A binder for this site on the CopM family metallochaperone from Microvirga faces two kinds of chemistry at once. One target helix presents mostly small and aliphatic side chains, while the helices nearby are crowded with lysines, arginines and carboxylates. The binder has to cover the greasy surface without stranding the charges beside it.

Target sequence: MKTSILAVALIALAGPALAQAHSQTPSASPQSQGQMPMGQMMRGGGMMQGHGTQAAPAQAGSQSEATKAYAAAMDKMHAPMAQGIQDANADVAFVKGMIPHHQGAIDMAKVALQYGKDEQTKKWATDVIREQEREIGEMRAWLKAKGAE

Starting design, a helical minibinder of 89 residues: MSKKEKMLKELKMMYDYVKKEHEEFKDPNLEEFKEDVMDDLKEFYDFVKENDGFSDEQFEYLEVVHDGLKDTFANLAKVIKIAKKKKNQ

Folding the sequences together gives this model.
Amino acid sequence: MKTSILAVALIALAGPALAQAHSQTPSASPQSQGQMPMGQMMRGGGMMQGHGTQAAPAQAGSQSEATKAYAAAMDKMHAPMAQGIQDANADVAFVKGMIPHHQGAIDMAKVALQYGKDEQTKKWATDVIREQEREIGEMRAWLKAKGAE
Amino acid sequence: MSKKEKMLKELKMMYDYVKKEHEEFKDPNLEEFKEDVMDDLKEFYDFVKENDGFSDEQFEYLEVVHDGLKDTFANLAKVIKIAKKKKNQ
Repeated sequence: MKTSILAVALIALAGPALAQAHSQTPSASPQSQGQMPMGQMMRGGGMMQGHGTQAAPAQAGSQSEATKAYAAAMDKMHAPMAQGIQDANADVAFVKGMIPHHQGAIDMAKVALQYGKDEQTKKWATDVIREQEREIGEMRAWLKAKGAE
Repeated sequence: MSKKEKMLKELKMMYDYVKKEHEEFKDPNLEEFKEDVMDDLKEFYDFVKENDGFSDEQFEYLEVVHDGLKDTFANLAKVIKIAKKKKNQ
């Protein structure tokens, strides 16, 4: 059963005190959030900084239009994530960091739909967009209910 | 136009768009996404239309939900356009 928009709308009707009922973090045990800074992981994620060979041979694959678009999507998420995790409340920091993380994943999925040809990757990319947009909406409603936006 | 009336109008416009695309353009990878967005838009539209007396604070929560649906709609519309261009190649 998909997460119902009515569940989010019931939060609006009931006010802030009931908003937490739809959180996927019911316990106070925080998930480990990016054990390494995202900026440091960018180098380990297959992106190479300082490379001037954008027209590298096709067999390398790293200079395709898709590769450039993926890199741009990854680059856009770093500053908002770094800012979001600064919140002293660990639950709020998780949510504020995960919203831009989800936005980056959605952007990458759109790149996959634009440049990809495989039916299975199109299915996964479409699912990422659908599922993570809904989750972003829930996270934003949760932040508003907490007075933490 | 009141804020409620504007919200309902925008929800209906988005719904009508997706419904038309659902009827006129089939793509195996998009049908579930179109259906989910139509269901969410209709469900939220009906909720907002059938209830009155929202406080200003309650309406602010409705606006958060509405903004999320607009973002979801914008992404769906974009991926439909991508899929249409690829079928015409």

All structures and binding effects described here come from computation, and none has been measured. Each round mutates the template, meaning the best design so far, and is compared with it. Mutations are always in the binder.

Round 1. Binder F33 lies against target T126, I129 and R130, while K86 hydrogen-bonds to the backbone of target L113, Q114 and G116, near the like charge of K122. What do F33S and K86Q do together?

Result: The design ranks worse and is set aside. No reliable pose emerges, so new contacts cannot be described. Losing the aromatic ring may be costly, but the two effects are not separated.

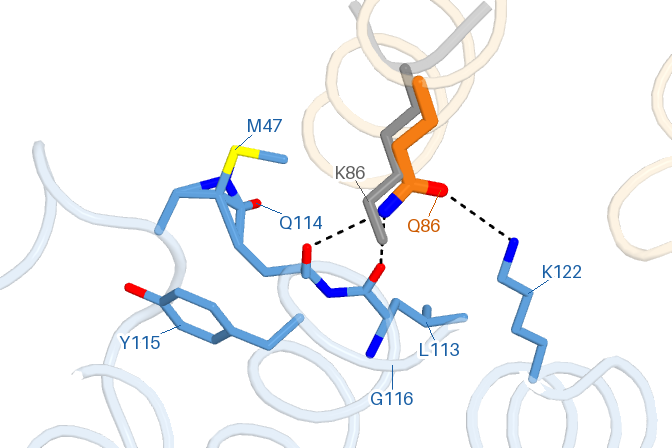
K86Q beside target L113, Q114, G116 and K122, with the old side chain gray, the new one orange and target residues blue, as in all close-ups. Only one of the repeated predictions is pictured each time, with dashes for its possible hydrogen bonds; the text counts only contacts that most of the models share.

Round 2. In binder helix 3, Q58 contacts target A12 and L13, and N75 hydrogen-bonds to target K110 and E133. What happens when Q58E and N75D make both acidic?

Result: Predicted affinity is essentially unchanged, and the template stays. E58 keeps only its packing on L13. D75 forms a salt bridge with K110 but sits near E133, so attraction and repulsion may cancel.

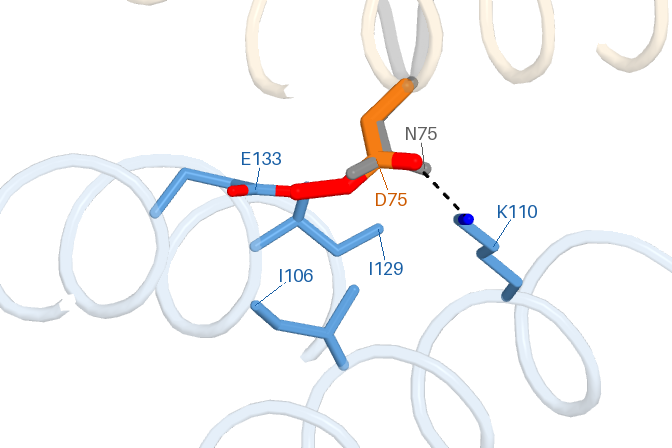
N75D among target I106, K110, I129 and E133.

Round 3. Binder N75 bridges target K110 and E133, and K86 meets the target backbone near K122. How does the pair N75S and K86Q fare?

Result: Predicted binding is far stronger, and this becomes the template. S75 keeps both hydrogen bonds with a smaller side chain. Q86 still binds the backbone of L113 and Q114 and now hydrogen-bonds to K122. Relief of lysine-lysine repulsion plausibly helps, although neither mutation can be credited alone.

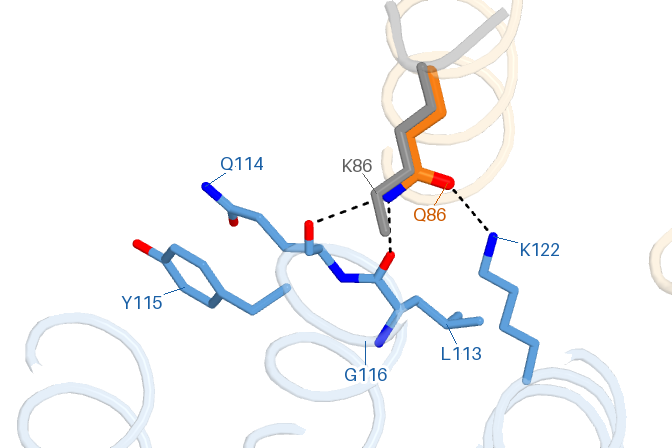
K86Q with target L113, Q114, G116 and K122.

Round 4. Binder F33 covers target T126, I129 and R130, and L69 touches target I5. What follows from F33M and L69R?

Result: Predicted affinity decreases, so both are dropped. M33 no longer reaches T126, R69 finds no lasting partner, and binder D36 loses target K2. Reduced hydrophobic cover may outweigh the packing that binder F44 and Y61 gain.

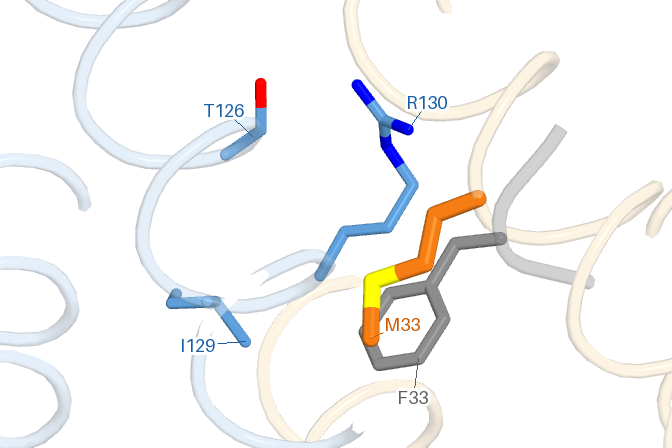
F33M against target T126, I129 and R130.

Round 5. Along helix 3, binder E60 pairs with target K144, V64 rests on target R140, A141 and K144, and D71 grazes target E133. What is the effect of E60W, V64I and D71K?

Result: The design ranks far worse and is discarded. W60 packs against K144 without a salt bridge, I64 retains only K144, and K71 hardly reaches E133. The lost charge pair and poorer fit are both plausible causes.

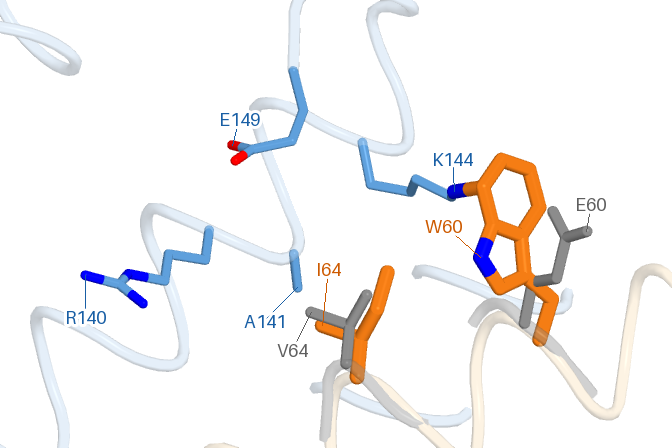
V64I and E60W near target R140, A141, K144 and E149.

Round 6. Binder D36, in helix 2, makes salt bridges with target K2 and R130. How does D36I compare with the template?

Result: This mutation is predicted to impair binding and is not kept. I36 only brushes R130, and binder D40 also loses its salt bridge with target R134. A position between two positive groups seems to need its carboxylate.

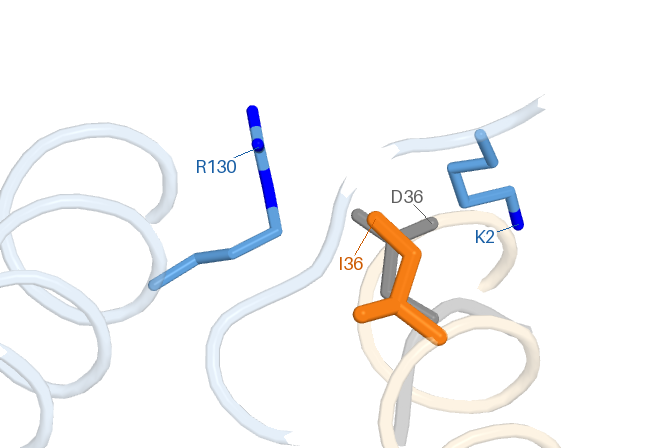
D36I between target K2 and R130.

Round 7. Binder K78, in helix 3, makes only glancing contact with target K110. What does the charge reversal K78E do?

Result: Predicted affinity increases, and E78 joins the template. The glutamate packs against K110 and forms a salt bridge with it. Replacing a like charge with an opposite one is the likely source of the gain.

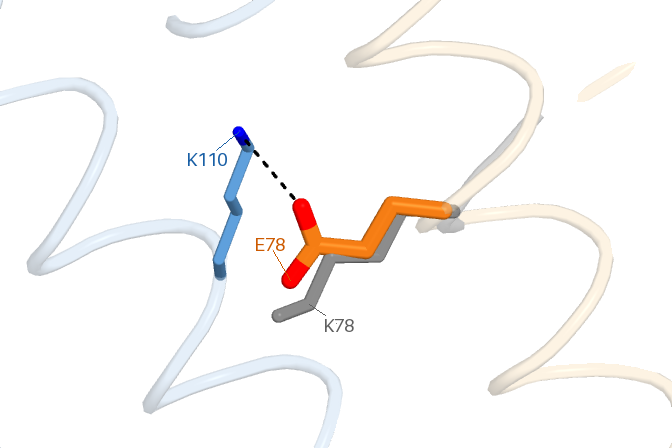
K78E next to target K110.

Round 8. Binder L30 skims target T126, V64 sits on target R140, A141 and K144, and E78 pairs with target K110. Where do L30F, V64A and E78D leave the design?

Result: Predicted binding is much weaker, and the template stands. D78 keeps the salt bridge, and F30 still just skims T126. A64 loses nearly all of the valine's packing, making it the likeliest cause, though it is not tested alone.

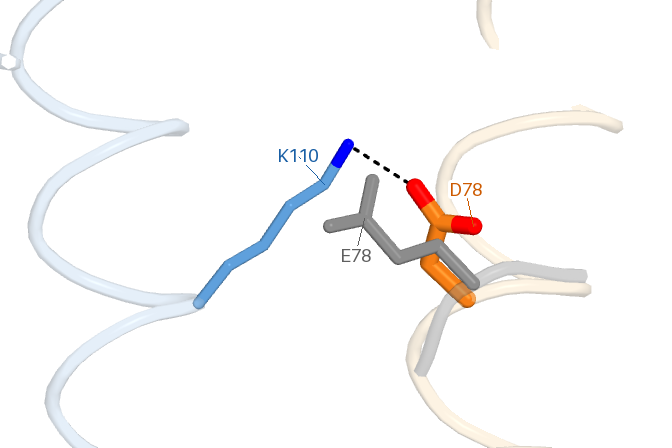
E78D next to target K110.

Round 9. Binder K34 has no lasting target contact, V65 packs against target I5 and A9, and D71 grazes target E133. What comes of K34Y, V65I and D71N?

Result: The design ranks better, and all three are carried forward. I65 adds target V8, and binder Y61 gains packing and a backbone hydrogen bond there too. Y34 and N71 add no contacts. Fuller hydrophobic packing may be responsible, perhaps helped by removing a negative charge near E133.

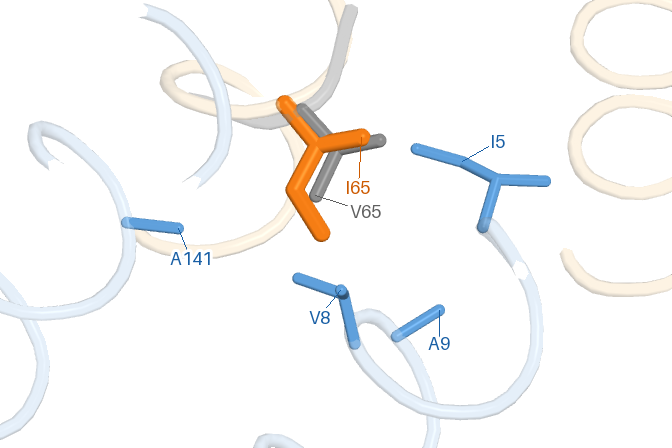
V65I among target I5, V8, A9 and A141.

Round 10. Neither binder H22, in helix 1, nor K81, in helix 3, holds a steady contact with the target. What do H22R and K81A do?

Result: The ranking is about the same, and neither is adopted. The new side chains also stay clear of the target, which probably explains the tie.

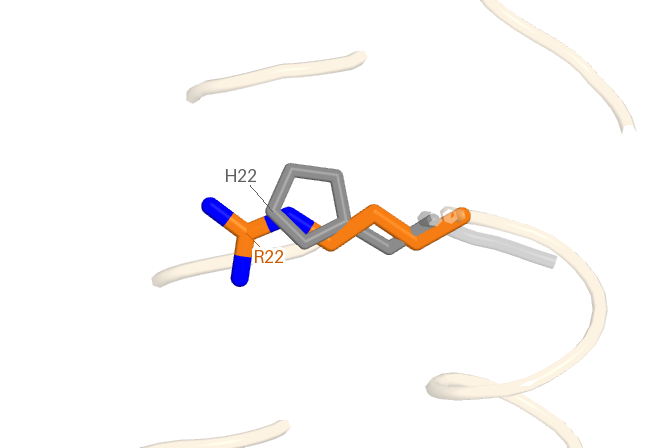
H22R, with no target residue close enough to draw.

Round 11. Binder K49, in helix 2, lies off the interface, as H22 does. What happens when H22R is paired with K49E?

Result: Predicted affinity holds level, leaving the template in place. Neither new residue engages the target, and binder Y61 loses its packing on target V8 without evident cost. Charge at these positions appears to matter little.

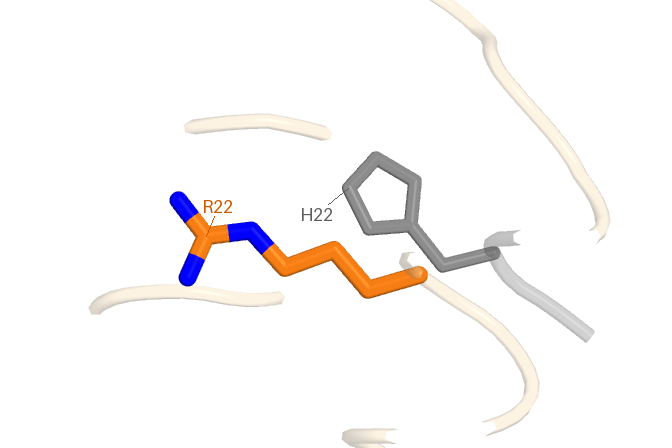
H22R, with no target residue in drawing range.

Round 12. Binder D40 touches target I5 and pairs with target R134, while I82 packs against target L113. How do D40L and I82S fare?

Result: Predicted affinity decreases sharply, and both are rejected. L40 keeps I5 but cannot pair with R134, and binder D39 loses its salt bridge with target K2. S82 trades packing for a hydrogen bond to the L113 backbone. Either exchange between polar and hydrophobic character could be responsible.

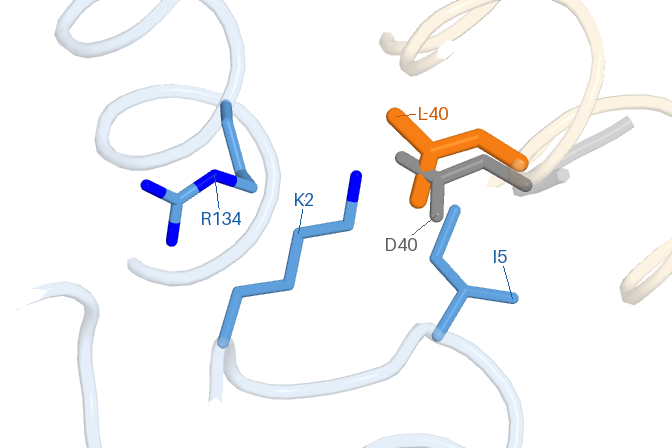
D40L near target K2, I5 and R134.

Round 13. Binder E32 pairs with target K123 and R130, D36 pairs with target K2 and R130, and V64 contacts target R140, A141 and K144. What is predicted for E32K, D36F and V64T?

Result: The design ranks far worse and goes no further. K32 and F36 both lie against R130, and F36 reaches R134, but their salt bridges are gone. T64 loses K144. Packing seems a poor substitute for charge pairing here, as with D36I.

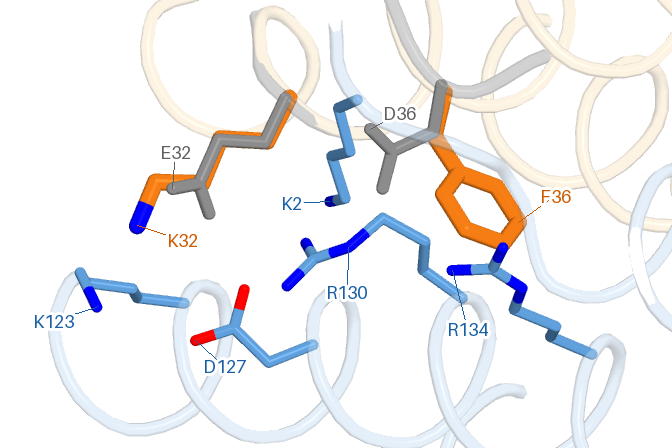
D36F and E32K facing target K2, K123, D127, R130 and R134.

Round 14. Binder E50, D67 and K81 all lack stable target contacts. What is the effect of E50D, D67E and K81A?

Result: Predicted binding is neither clearly stronger nor weaker, so the template remains. None of the replacements engages the target, and two preserve their charge, which probably leaves the interface undisturbed.

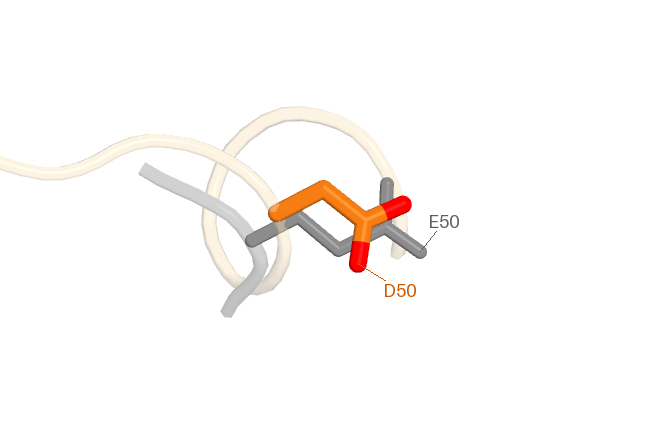
E50D, with no target residue near enough to show.

Round 15. Binder V37 is in helix 2 and has no consistent target partner. What does trimming it with V37A do?

Result: The design ranks about level and is not retained. A37 makes no steady contact either. Binder T72 loses its packing on target E133, apparently at little cost.

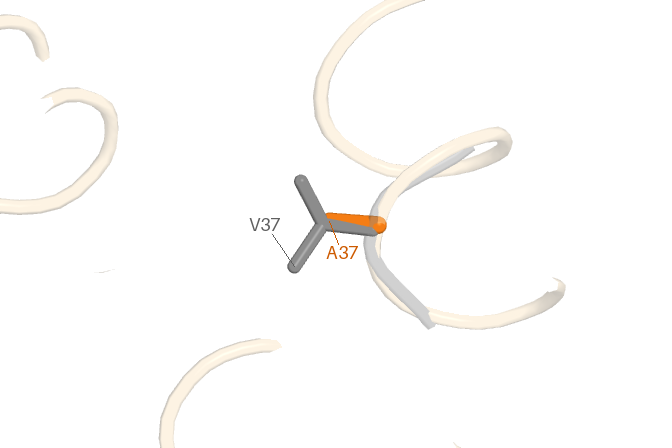
V37A, with no target residue close enough to draw.

Round 16. Binder E60 pairs with target K144, L62 has no steady contact in this template, and N71 grazes target E133. What follows from E60S, L62I and N71E?

Result: The combination is predicted to impair binding and is dropped. I62 gains target L13, but S60 offers K144 only a hydrogen bond, and binder Y61 loses target V8 and A141. E71 also returns a negative charge near E133. Any of these setbacks may contribute.

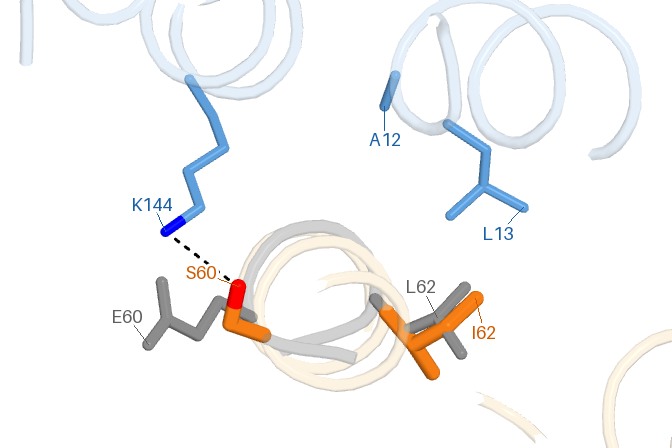
E60S and L62I with target A12, L13 and K144.

Round 17. Binder N29, in helix 2, hydrogen-bonds to target E119 and leans on target K123. How does N29L compare?

Result: Predicted affinity barely moves, and the template keeps N29. L29 retains K123 but loses the hydrogen bond, while binder Q58 picks up target A12. That bond seems dispensable, perhaps because water can replace it.

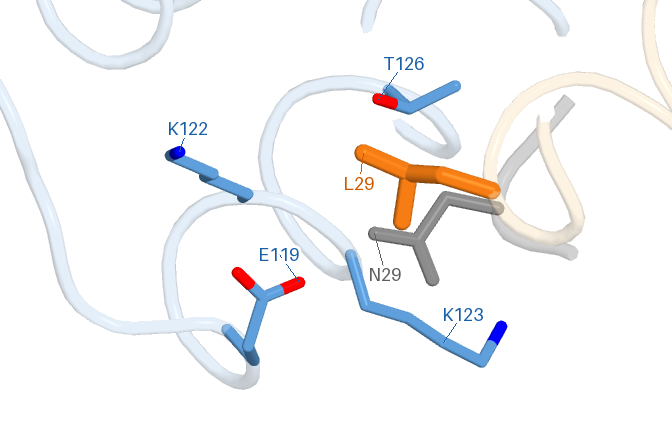
N29L near target E119, K122, K123 and T126.

Round 18. Binder S75 hydrogen-bonds to both target K110 and E133. What happens with S75G?

Result: Predicted binding is weaker, so serine stays. G75 loses both bonds and only brushes target I129 and E133, while binder Y61 loses target V8 and A141. The hydroxyl probably matters, and glycine may also loosen helix 3.

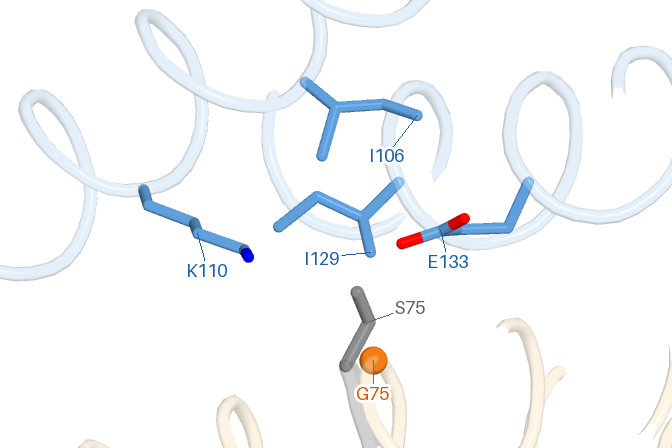
S75G among target I106, K110, I129 and E133.

Round 19. Binder F44 packs against target I5, and E50 lies off the interface. What do F44L and E50D do?

Result: The ranking shows no real change, and the template stays. L44 just grazes target L6, and D50 has no steady partner. Binder F47 loses target A9, but E43 gains contacts with target S4, I5 and L6, which may compensate.

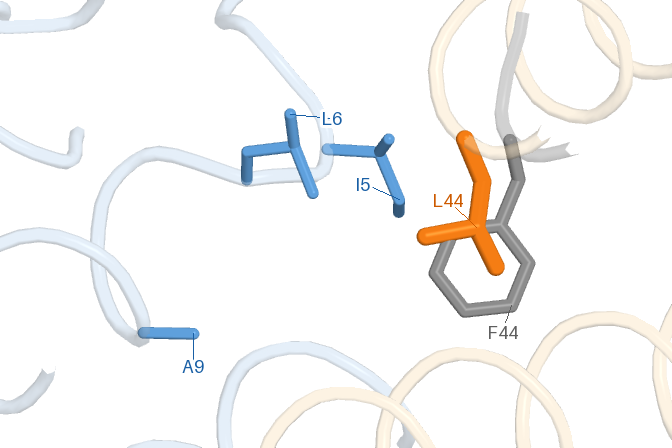
F44L near target I5, L6 and A9.

The best design is the template from round 9, carrying K34Y, V65I, D71N, N75S, K78E and K86Q. It ranks far better than the start, and its predicted interface is confident.

Best sequence: MSKKEKMLKELKMMYDYVKKEHEEFKDPNLEEFYEDVMDDLKEFYDFVKENDGFSDEQFEYLEVIHDGLKNTFASLAEVIKIAKKQKNQ

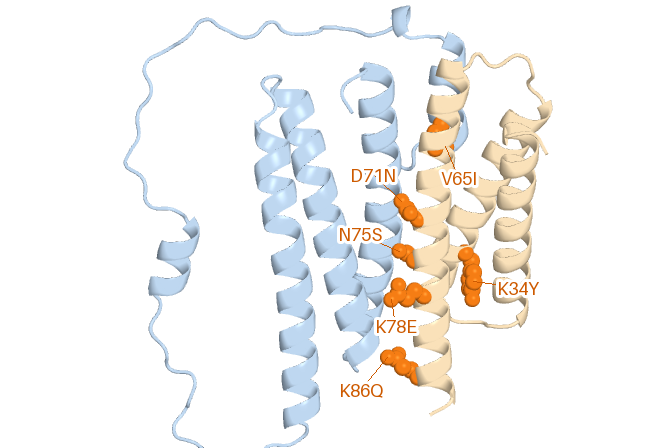
The whole final complex, with the target pale blue, the binder pale orange and side chains that differ from the start as orange spheres.

The predictions favor acidic binder residues opposite the target's lysines and arginines. Single mutations support D36, between target K2 and R130, and E78, beside target K110. Combined mutations suggest the same for binder E32, D40 and E60, which reach target K123 and R130, R134, and K144, respectively. Where the target offers mixed charges or backbone, neutral polar side chains are favored: binder S75 between target K110 and E133, and, less certainly, Q86 by target L113 and K122.

On the target's greasy helix, from I5 to L13, the modelled interface relies on binder F47, F54, Y61 and I65. Binder F33 covers target I129 and R130, while V79 and I82 cover target L113. Valine appears to suit binder position 64, since every replacement comes in a design that ranks far worse, though always alongside other mutations.

The predictions argue against swapping paired carboxylates for hydrophobic residues, placing like charges face to face, and stripping position 75 to glycine. They favor keeping the hydrophobic contacts covered, and show little to gain from the tested changes at binder positions 22, 29, 37, 44, 49, 50, 67 and 81.